# Designing an antibody against DNA polymerase subunit beta

The target is DNA polymerase subunit beta from Bacteroidota.

Target sequence: MTTKQNILATLKLHKPELLRFGVQNVGLFGSYSRNEQSSKSDIDLLIDFVPEKENFDNYMAVYDIFENIFKNEKIEVVTKNGLSPYIGPKILNEVMYV

Starting antibody Fv, numbered sequentially along each chain: VH: EVTLKESGPALVKPTQTLTLTCTFSGFSLSTNRVLVGWIRQPPGKALEWLANIITPRNIYYNPSLKNRLTISKDTSKNQVVLTMTNMDPVDTATYYCARRENGGLAVWGQGTMVTVSS VL: DIQMTQSPSSLSASVGDRVTITCLASEDVDGLLAWYQQKPGKAPKLLIYAADNLESGVPSRFSGSGSGTDYTLTISSLQPEDFATYYCQQYSQSPWTFGGGTKVEIK

Predicted starting complex, target first:
């Protein structure tokens, strides 16, 4: 189980690699962003693609990057445009971008 | 071998809510690395994409229908569920679930015909 | 939304003919294009993905080509089992969109 500070630092370090796949913004939300995580918590990541790069191939490439840098952690990668209208505003209000 | 099967009502009255279930065999939906989609085809017409689900919270809806559609994964039952509200006769179609593999939709269910009539 | 214009809408051909079907996208889809075959009463079957990659188990007489906005499906020597409707589909941007279909009939 890692920390909010470690996750944010790691995201910032890898931001240039994410930009190559069209990710213009990346942030942390969920229990880790609130320091409420347990051993069962996912690392919840929000990404925002440039429109012409928002496809499943790029999503999976970015997912592979996250799985490699957060080894042994369960992650969920959510796109800004993949957010539901019901939970999206809450997520956007709490997300910590790097 | 991965197979998909759609289930749900064959007949729905206008204004009712349609619930369709896609059941997977030979593959576990507990992963966040698979895309499952729903597609429909009105009789004699082209295919229309409805929704995709990748993770429980990473979901894309056809914007022309997004206020009517809800898609979810039930990993305990190995199912993806699509709900469509306020059905209308123009929604009469064969509904398919499908899974992406390398590119495009490589595995399709057999389809289920849904007729909307009063 | 990216519109997919498929042509022709139908064609008649004989066994052994070379058949070409085209698909024009309203915007660059970056090769993220699939081709499907559909027979009456059946689900679509994936033939080609990523514009030119043959899906496993699909006969080599099927091929795809193109880039940007212009894509082509070719059947080099039409067989009796190839009489069907063919659809292109872009998966570059949401919403995913399909072409209107091309019905290939026996002459």
């Amino acid at each position: 189980m890692t920390t909010k500070q470690n996750i944010l630092a790691t995201l910032k370090l890898h931001k240039p690699e994410l930009l190559r796949f069209g990710v213009q913004n990346v942030g942390l939300f969920g229990s880790y962003s609130r320091n409420e995580q347990s051993s069962k918590s996912d690392i919840d990541l929000l990404i925002d693609f440039v429109p012409e790069k928002e496809n499943f191939d790029n999503y999976m490439a970015v997912y592979d990057i996250f799985e490699n840098i957060f080894k042994n952690e369960k992650i969920e990668v959510v796109t800004k445009n993949g957010l539901s209208p019901y939970i999206g505003p809450k997520i956007l209000n709490e997300v910590m971008y790097v | 071998e991965v197979t998909l099967k759609e289930s749900g009502p064959a007949l729905v009255k206008p204004t009712q809510t349609l619930t369709l279930t896609c059941t997977f065999s030979g593959f576990s939906l507990s992963t966040n690395r698979v895309l499952v989609g729903w597609i429909r085809q009105p009789p004699g017409k082209a295919l229309e994409w409805l929704a995709n689900i990748i993770t429980p919270r990473n979901i894309y809806y056809n914007p022309s229908l997004k206020n009517r559609l809800t898609i979810s994964k039930d990993t305990s039952k190995n199912q993806v569920v699509l709900t469509m509200t306020n059905m209308d006769p123009v929604d009469t179609a064969t509904y398919y679930c499908a899974r992406r593999e390398n590119g495009g939709l490589a595995v399709w269910g057999q389809g289920t015909m849904v007729t909307v009539s009063s | 939304d990216i519109q997919m214009t498929q042509s022709p809408s139908s064609l008649s051909a004989s066994v052994g003919d070379r058949v070409t079907i085209t698909c024009l996208a309203s915007e660059d889809v970056d090769g993220l294009l699939a081709w499907y075959q559909q027979k009456p009463g059946k689900a679509p079957k994936l033939l080609i993905y990523a514009a030119d990659n043959l899906e496993s188990g699909v006969p080599s007489r099927f091929s795809g080509s193109g880039s940007g906005t212009d894509y082509t499906l070719t059947i080099s020597s039409l067989q009796p089992e190839d009489f069907a409707t063919y659809y292109c589909q872009q998966y570059s941007q949401s919403p995913w969109t399909f072409g209107g279909g091309t019905k290939v009939e026996i002459k």

All structures and binding outcomes here are computed predictions, not measurements.

1. Introduce heavy-chain I59->M and light-chain L32->Y, and predicted binding improves. Methionine keeps the backbone hydrogen bond to target G82 and also reaches S84, while tyrosine rests against target D57, where leucine met N55. Longer reach may help at either site. This candidate becomes the parent sequence, on which further substitutions build.

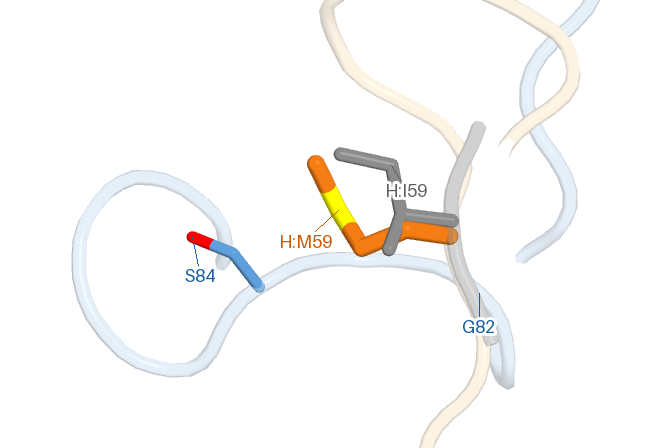
Heavy-chain I59->M beside target G82 and S84, with the old side chain gray, the new one orange and target residues blue. Each close-up shows one of several predicted models, with close polar atoms joined by dashes; the text counts only contacts that most of the models share.

2. Heavy-chain T55->S and M59->I with light-chain G31->N, compared with the parent sequence, are predicted to reduce affinity. Serine still hydrogen-bonds to target E76 but, lacking threonine's methyl group, stops packing against it. Isoleucine gives up target S84, and hydrogen bonds from heavy-chain N32 and R57 also disappear. Light-chain position 31 makes no lasting contact either way.

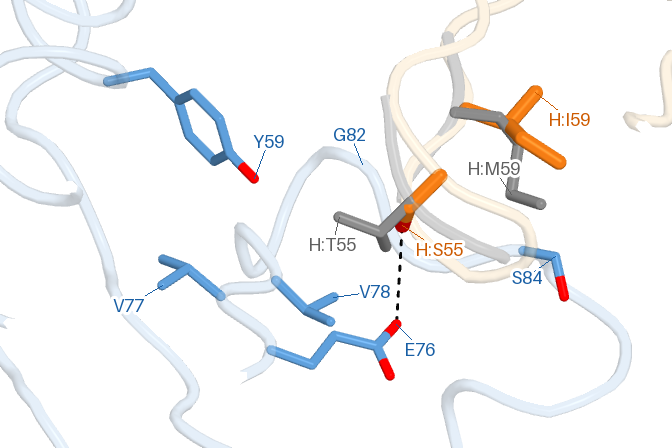
Heavy-chain T55->S and M59->I near target E76, G82 and S84.

3. The modelled interaction with heavy-chain R33->K and V34->A plus light-chain D52->S keeps roughly the strength of the parent sequence. Lysine preserves the positive charge, the salt bridges to target D64 and E67, and the packing against M60 and Y63. The other sites have little or no contact, and the parent sequence stays.

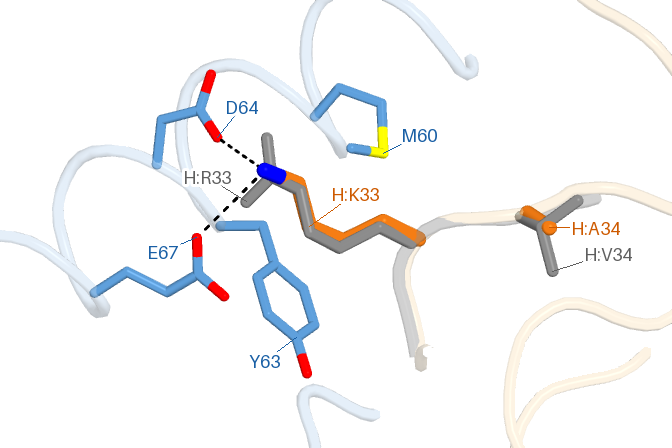
Heavy-chain R33->K and V34->A with target M60, Y63, D64 and E67.

4. Make heavy-chain I54->F and Y60->R, and you get a steep decline in predicted binding. Isoleucine sits against target F56 and Y59, while tyrosine hydrogen-bonds to target E54 and T79. The candidate cannot be placed reliably, so crowding by phenylalanine and a poor fit for arginine are only possible explanations.

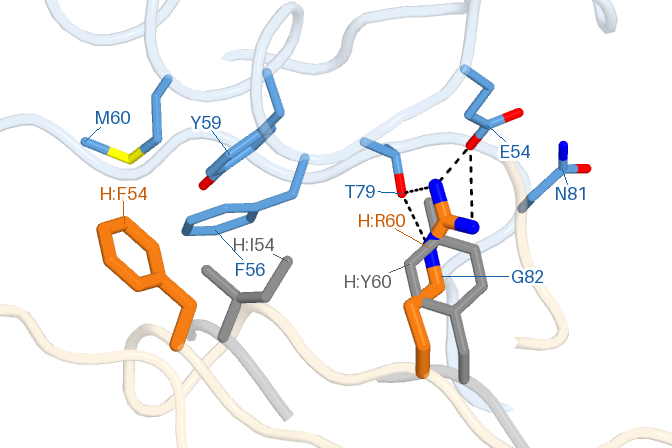
Heavy-chain I54->F and Y60->R with target E54, F56, Y59 and T79.

5. Heavy-chain R33->F with light-chain Y32->H is predicted to reduce affinity sharply. Phenylalanine cannot replace arginine's salt bridges to target D64 and E67, and histidine changes the ring lying against target D57. Either could matter, but the new contacts are too uncertain to read.

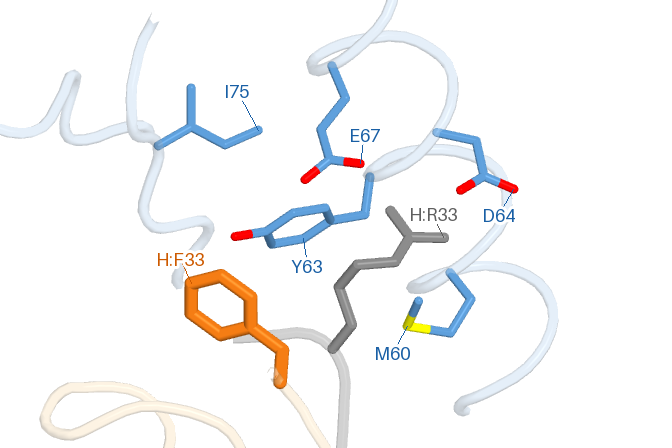
Heavy-chain R33->F, laid onto the parent sequence's pose, near target M60, D64 and E67.

6. The interaction made by the light-chain V29->L and Q93->L candidate gains predicted strength. Position 29 stays out of steady contact, while the leucine at 93 just brushes target P51 and E52, which glutamine did not engage. Such faint contacts do not explain the gain. Both substitutions join the parent sequence.

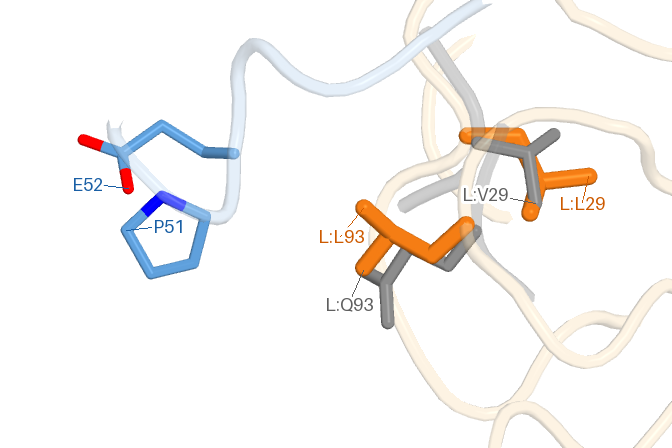
Light-chain V29->L and Q93->L with target P51 and E52.

7. Introduce heavy-chain R100->Y and light-chain Y32->E, and computed binding declines. Arginine's salt bridge to target D57 becomes a hydrogen bond from tyrosine. Meanwhile, glutamate replaces packing against target N55 and D57 with a negative charge close to that same aspartate. Lost attraction and added repulsion plausibly both contribute.

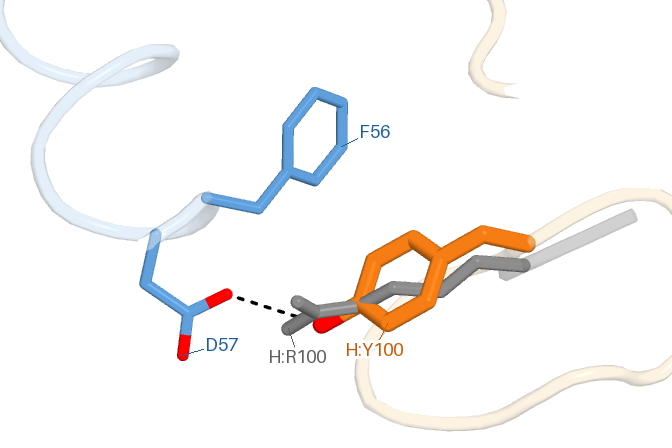
Heavy-chain R100->Y beside target F56 and D57.

8. Heavy-chain R33->K with light-chain P95->T is expected to leave affinity about the same. Lysine again maintains the salt bridges to target D64 and E67, and neither proline nor threonine holds a target contact. Light-chain Y32 gains a hydrogen bond to target N55 without evident benefit, so the parent sequence is unchanged.

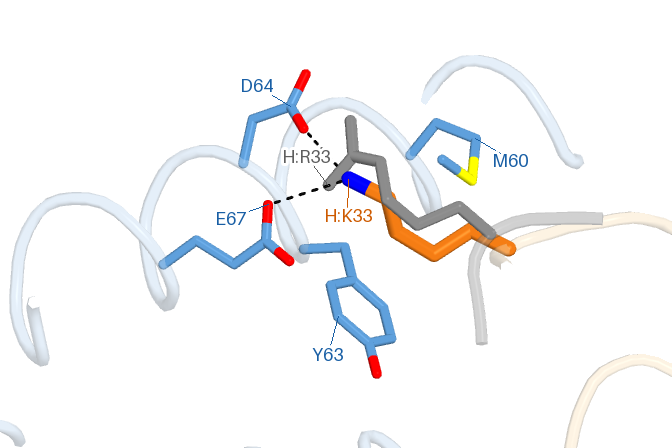
Heavy-chain R33->K among target M60, Y63, D64 and E67.

9. With heavy-chain N58->D and R100->K, the modelled interaction loses a great deal of strength. Asparagine hydrogen-bonds to target T79, including its backbone, and aspartate lacks the amide's hydrogen-bond donor. Lysine keeps arginine's charge but may meet target D57 less well. With no dependable structure for this complex, both ideas remain inferences.

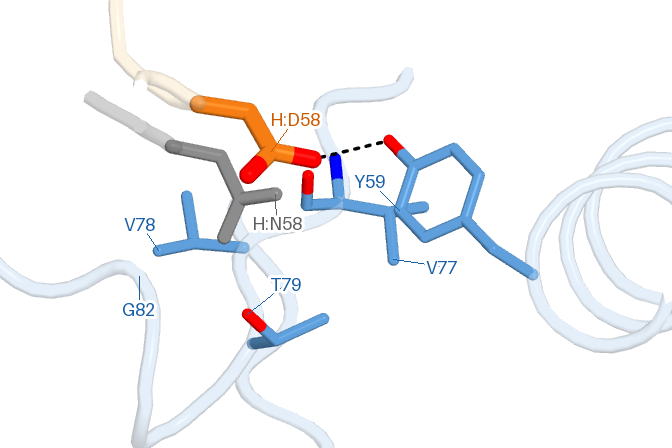
Heavy-chain N58->D beside target V78, T79 and G82.

10. Put in heavy-chain R33->Y and R100->Q, and predicted binding falls far below that of the parent sequence. Neutral residues replace the arginines that pair with target D64 and E67 and with target D57, respectively. Losing positive charge against this acidic surface is a likely cause, although the candidate's placement is unresolved.

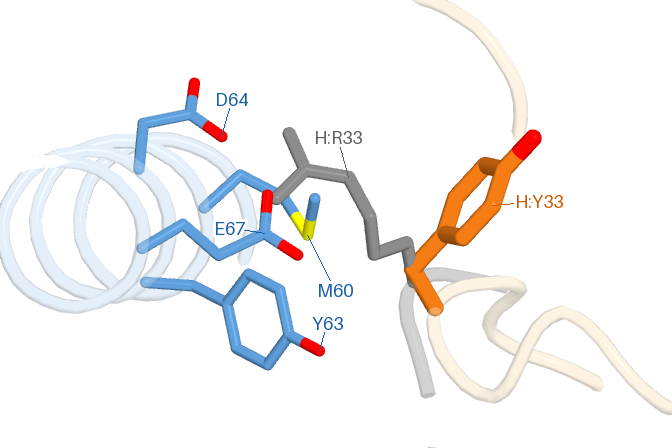
Heavy-chain R33->Y with target M60, Y63, D64 and E67.

11. Heavy-chain R57->K and M59->H are predicted to reduce affinity. Lysine retains the salt bridges to target D44 and E76 but loses contact with I87, while histidine preserves methionine's contacts with target G82 and S84. Arginine's reach may therefore matter alongside its charge, though its effect is not isolated.

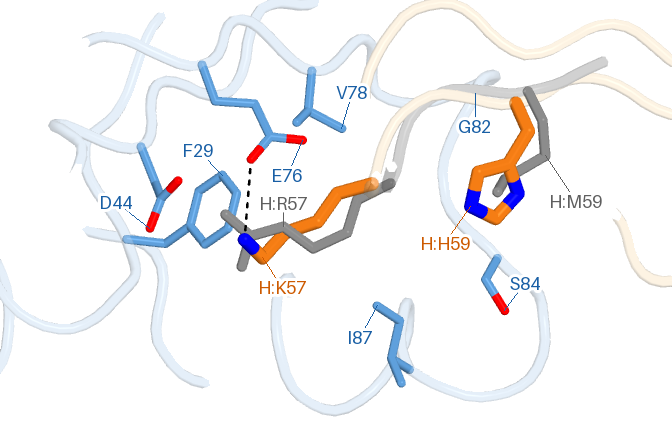
Heavy-chain R57->K and M59->H with target D44, E76, S84 and I87.

12. The interaction made by the heavy-chain R33->K, N102->Y and L105->P candidate gains computed strength. Where asparagine only grazed target D57, tyrosine lies against D57 and M60. Heavy-chain G103 and light-chain L93 gain backbone hydrogen bonds to target D57 and E54, respectively. Proline has no steady contact but might shape the loop. These gains apparently outweigh the loss of salt bridges at heavy-chain position 33, hydrogen bonds at 32 and packing at 55. All three substitutions enter the parent sequence.

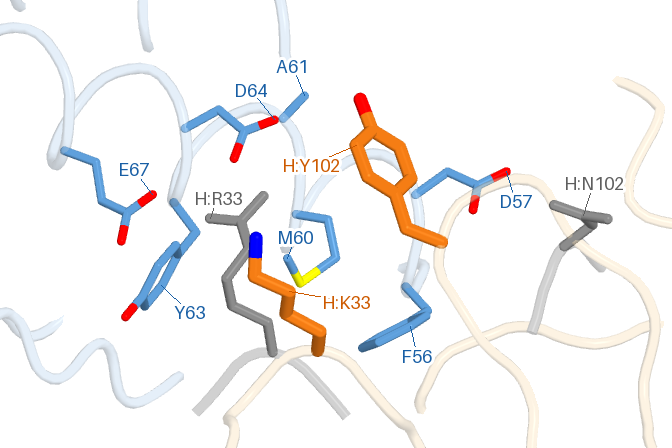
Heavy-chain R33->K and N102->Y with target D57, M60, D64 and E67.

13. Introduce heavy-chain V34->A and light-chain W96->Y, and you get no clear shift in predicted binding. Alanine, like valine, only skims target F56, as does the new tyrosine. Contacts gained and lost elsewhere may cancel out, and neither substitution is kept.

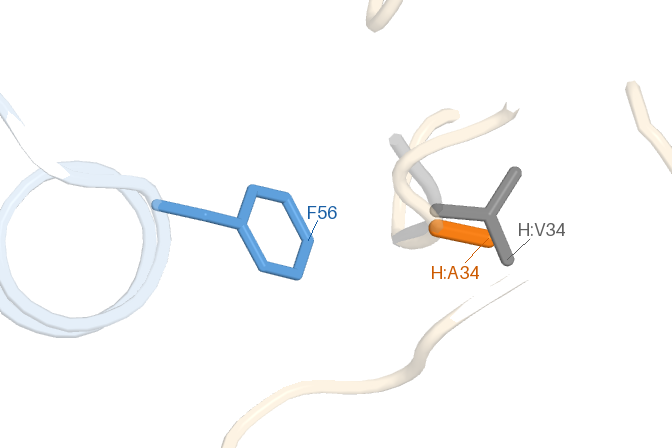
Heavy-chain V34->A near target F56.

14. Heavy-chain I54->P and R57->N with light-chain D30->N are predicted to reduce affinity greatly. Proline still meets target F56 and Y59. Heavy-chain N57 hydrogen-bonds to target E76 but forfeits the salt bridges to D44 and E76 and the packing against F29 and I87. Light-chain N30 loses the salt bridge to target K53. The missing charge pairs are plausible causes.

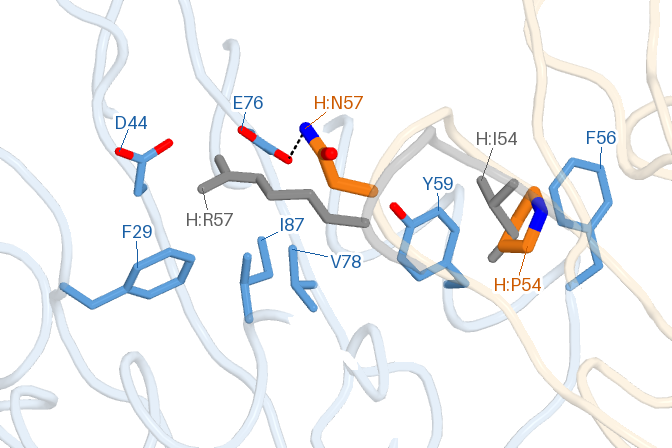
Heavy-chain I54->P and R57->N with target F29, D44, F56, Y59 and E76.

15. With heavy-chain Y102->V plus light-chain Y32->L and L93->G, the modelled interaction loses strength. Valine still contacts target D57 and M60 and adds F56, but heavy-chain G103 loses its hydrogen bond. The smaller light-chain residues give up packing and hydrogen bonds along target E54 to D57, which may account for much of the decline.

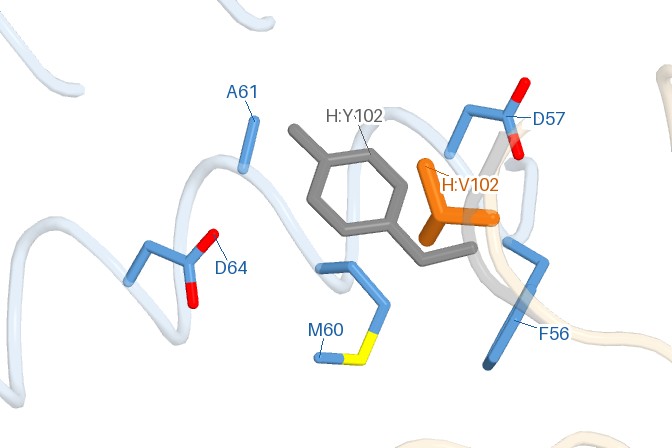
Heavy-chain Y102->V beside target F56, D57 and M60.

16. Make heavy-chain Y102->L and light-chain D30->G, and predicted binding declines. Leucine keeps contact with target D57 and M60, yet the heavy-chain G103 hydrogen bond disappears again, suggesting that tyrosine helps position the loop. Glycine also removes the salt bridge to target K53, so the effects cannot be separated.

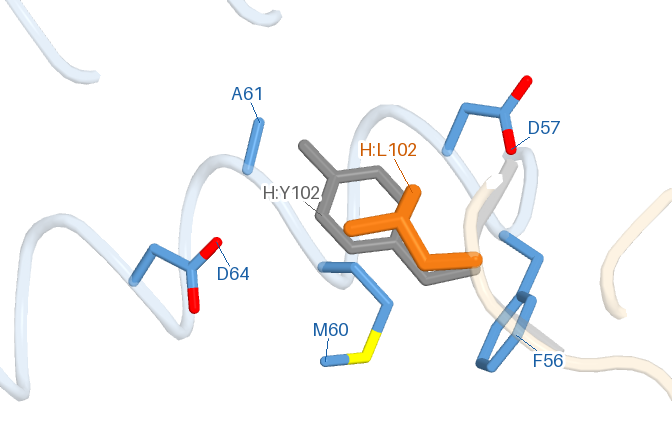
Heavy-chain Y102->L beside target F56, D57 and M60.

The best design overall is candidate 12, predicted to bind far better than the start. It carries heavy-chain R33->K, I59->M, N102->Y and L105->P, with light-chain V29->L, L32->Y and Q93->L.

Final sequence: VH: EVTLKESGPALVKPTQTLTLTCTFSGFSLSTNKVLVGWIRQPPGKALEWLANIITPRNMYYNPSLKNRLTISKDTSKNQVVLTMTNMDPVDTATYYCARREYGGPAVWGQGTMVTVSS VL: DIQMTQSPSSLSASVGDRVTITCLASEDLDGYLAWYQQKPGKAPKLLIYAADNLESGVPSRFSGSGSGTDYTLTISSLQPEDFATYYCQQYSLSPWTFGGGTKVEIK

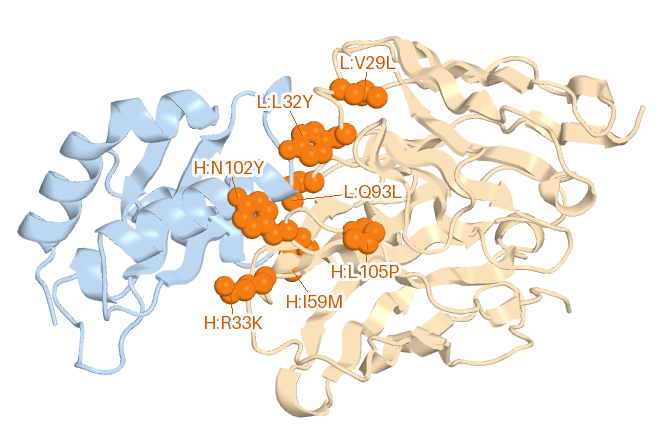
The final complex, with the target pale blue, the antibody pale orange and side chains that differ from the start as orange spheres.

Against this target, the predictions favor well-placed complementary charges. Heavy-chain R57 pairs with target D44 and E76 while reaching F29 and I87, heavy-chain R100 pairs with target D57, and light-chain D30 meets target K53. Heavy-chain position 33 accepts arginine or lysine, although its salt bridges are absent from the final model.

They also favor close packing around those charges: aliphatic heavy-chain L35 and I54 at target F56, a long heavy-chain M59 reaching target S84, and light-chain L93 along target E54 to F56. Tyrosines at heavy-chain 102 and light-chain 32 flank target D57, while the polar side chains of heavy-chain N58 and Y60 hydrogen-bond to target T79.

The predictions argue against neutralizing the charged positions, putting an acid beside target D57 or at heavy-chain 58, and shrinking the side chains that line target E54 to M60. Replacing heavy-chain I54 and Y60 with phenylalanine and arginine is also disfavored. Because every candidate combines substitutions, these preferences are firmer for the combinations than for any single residue.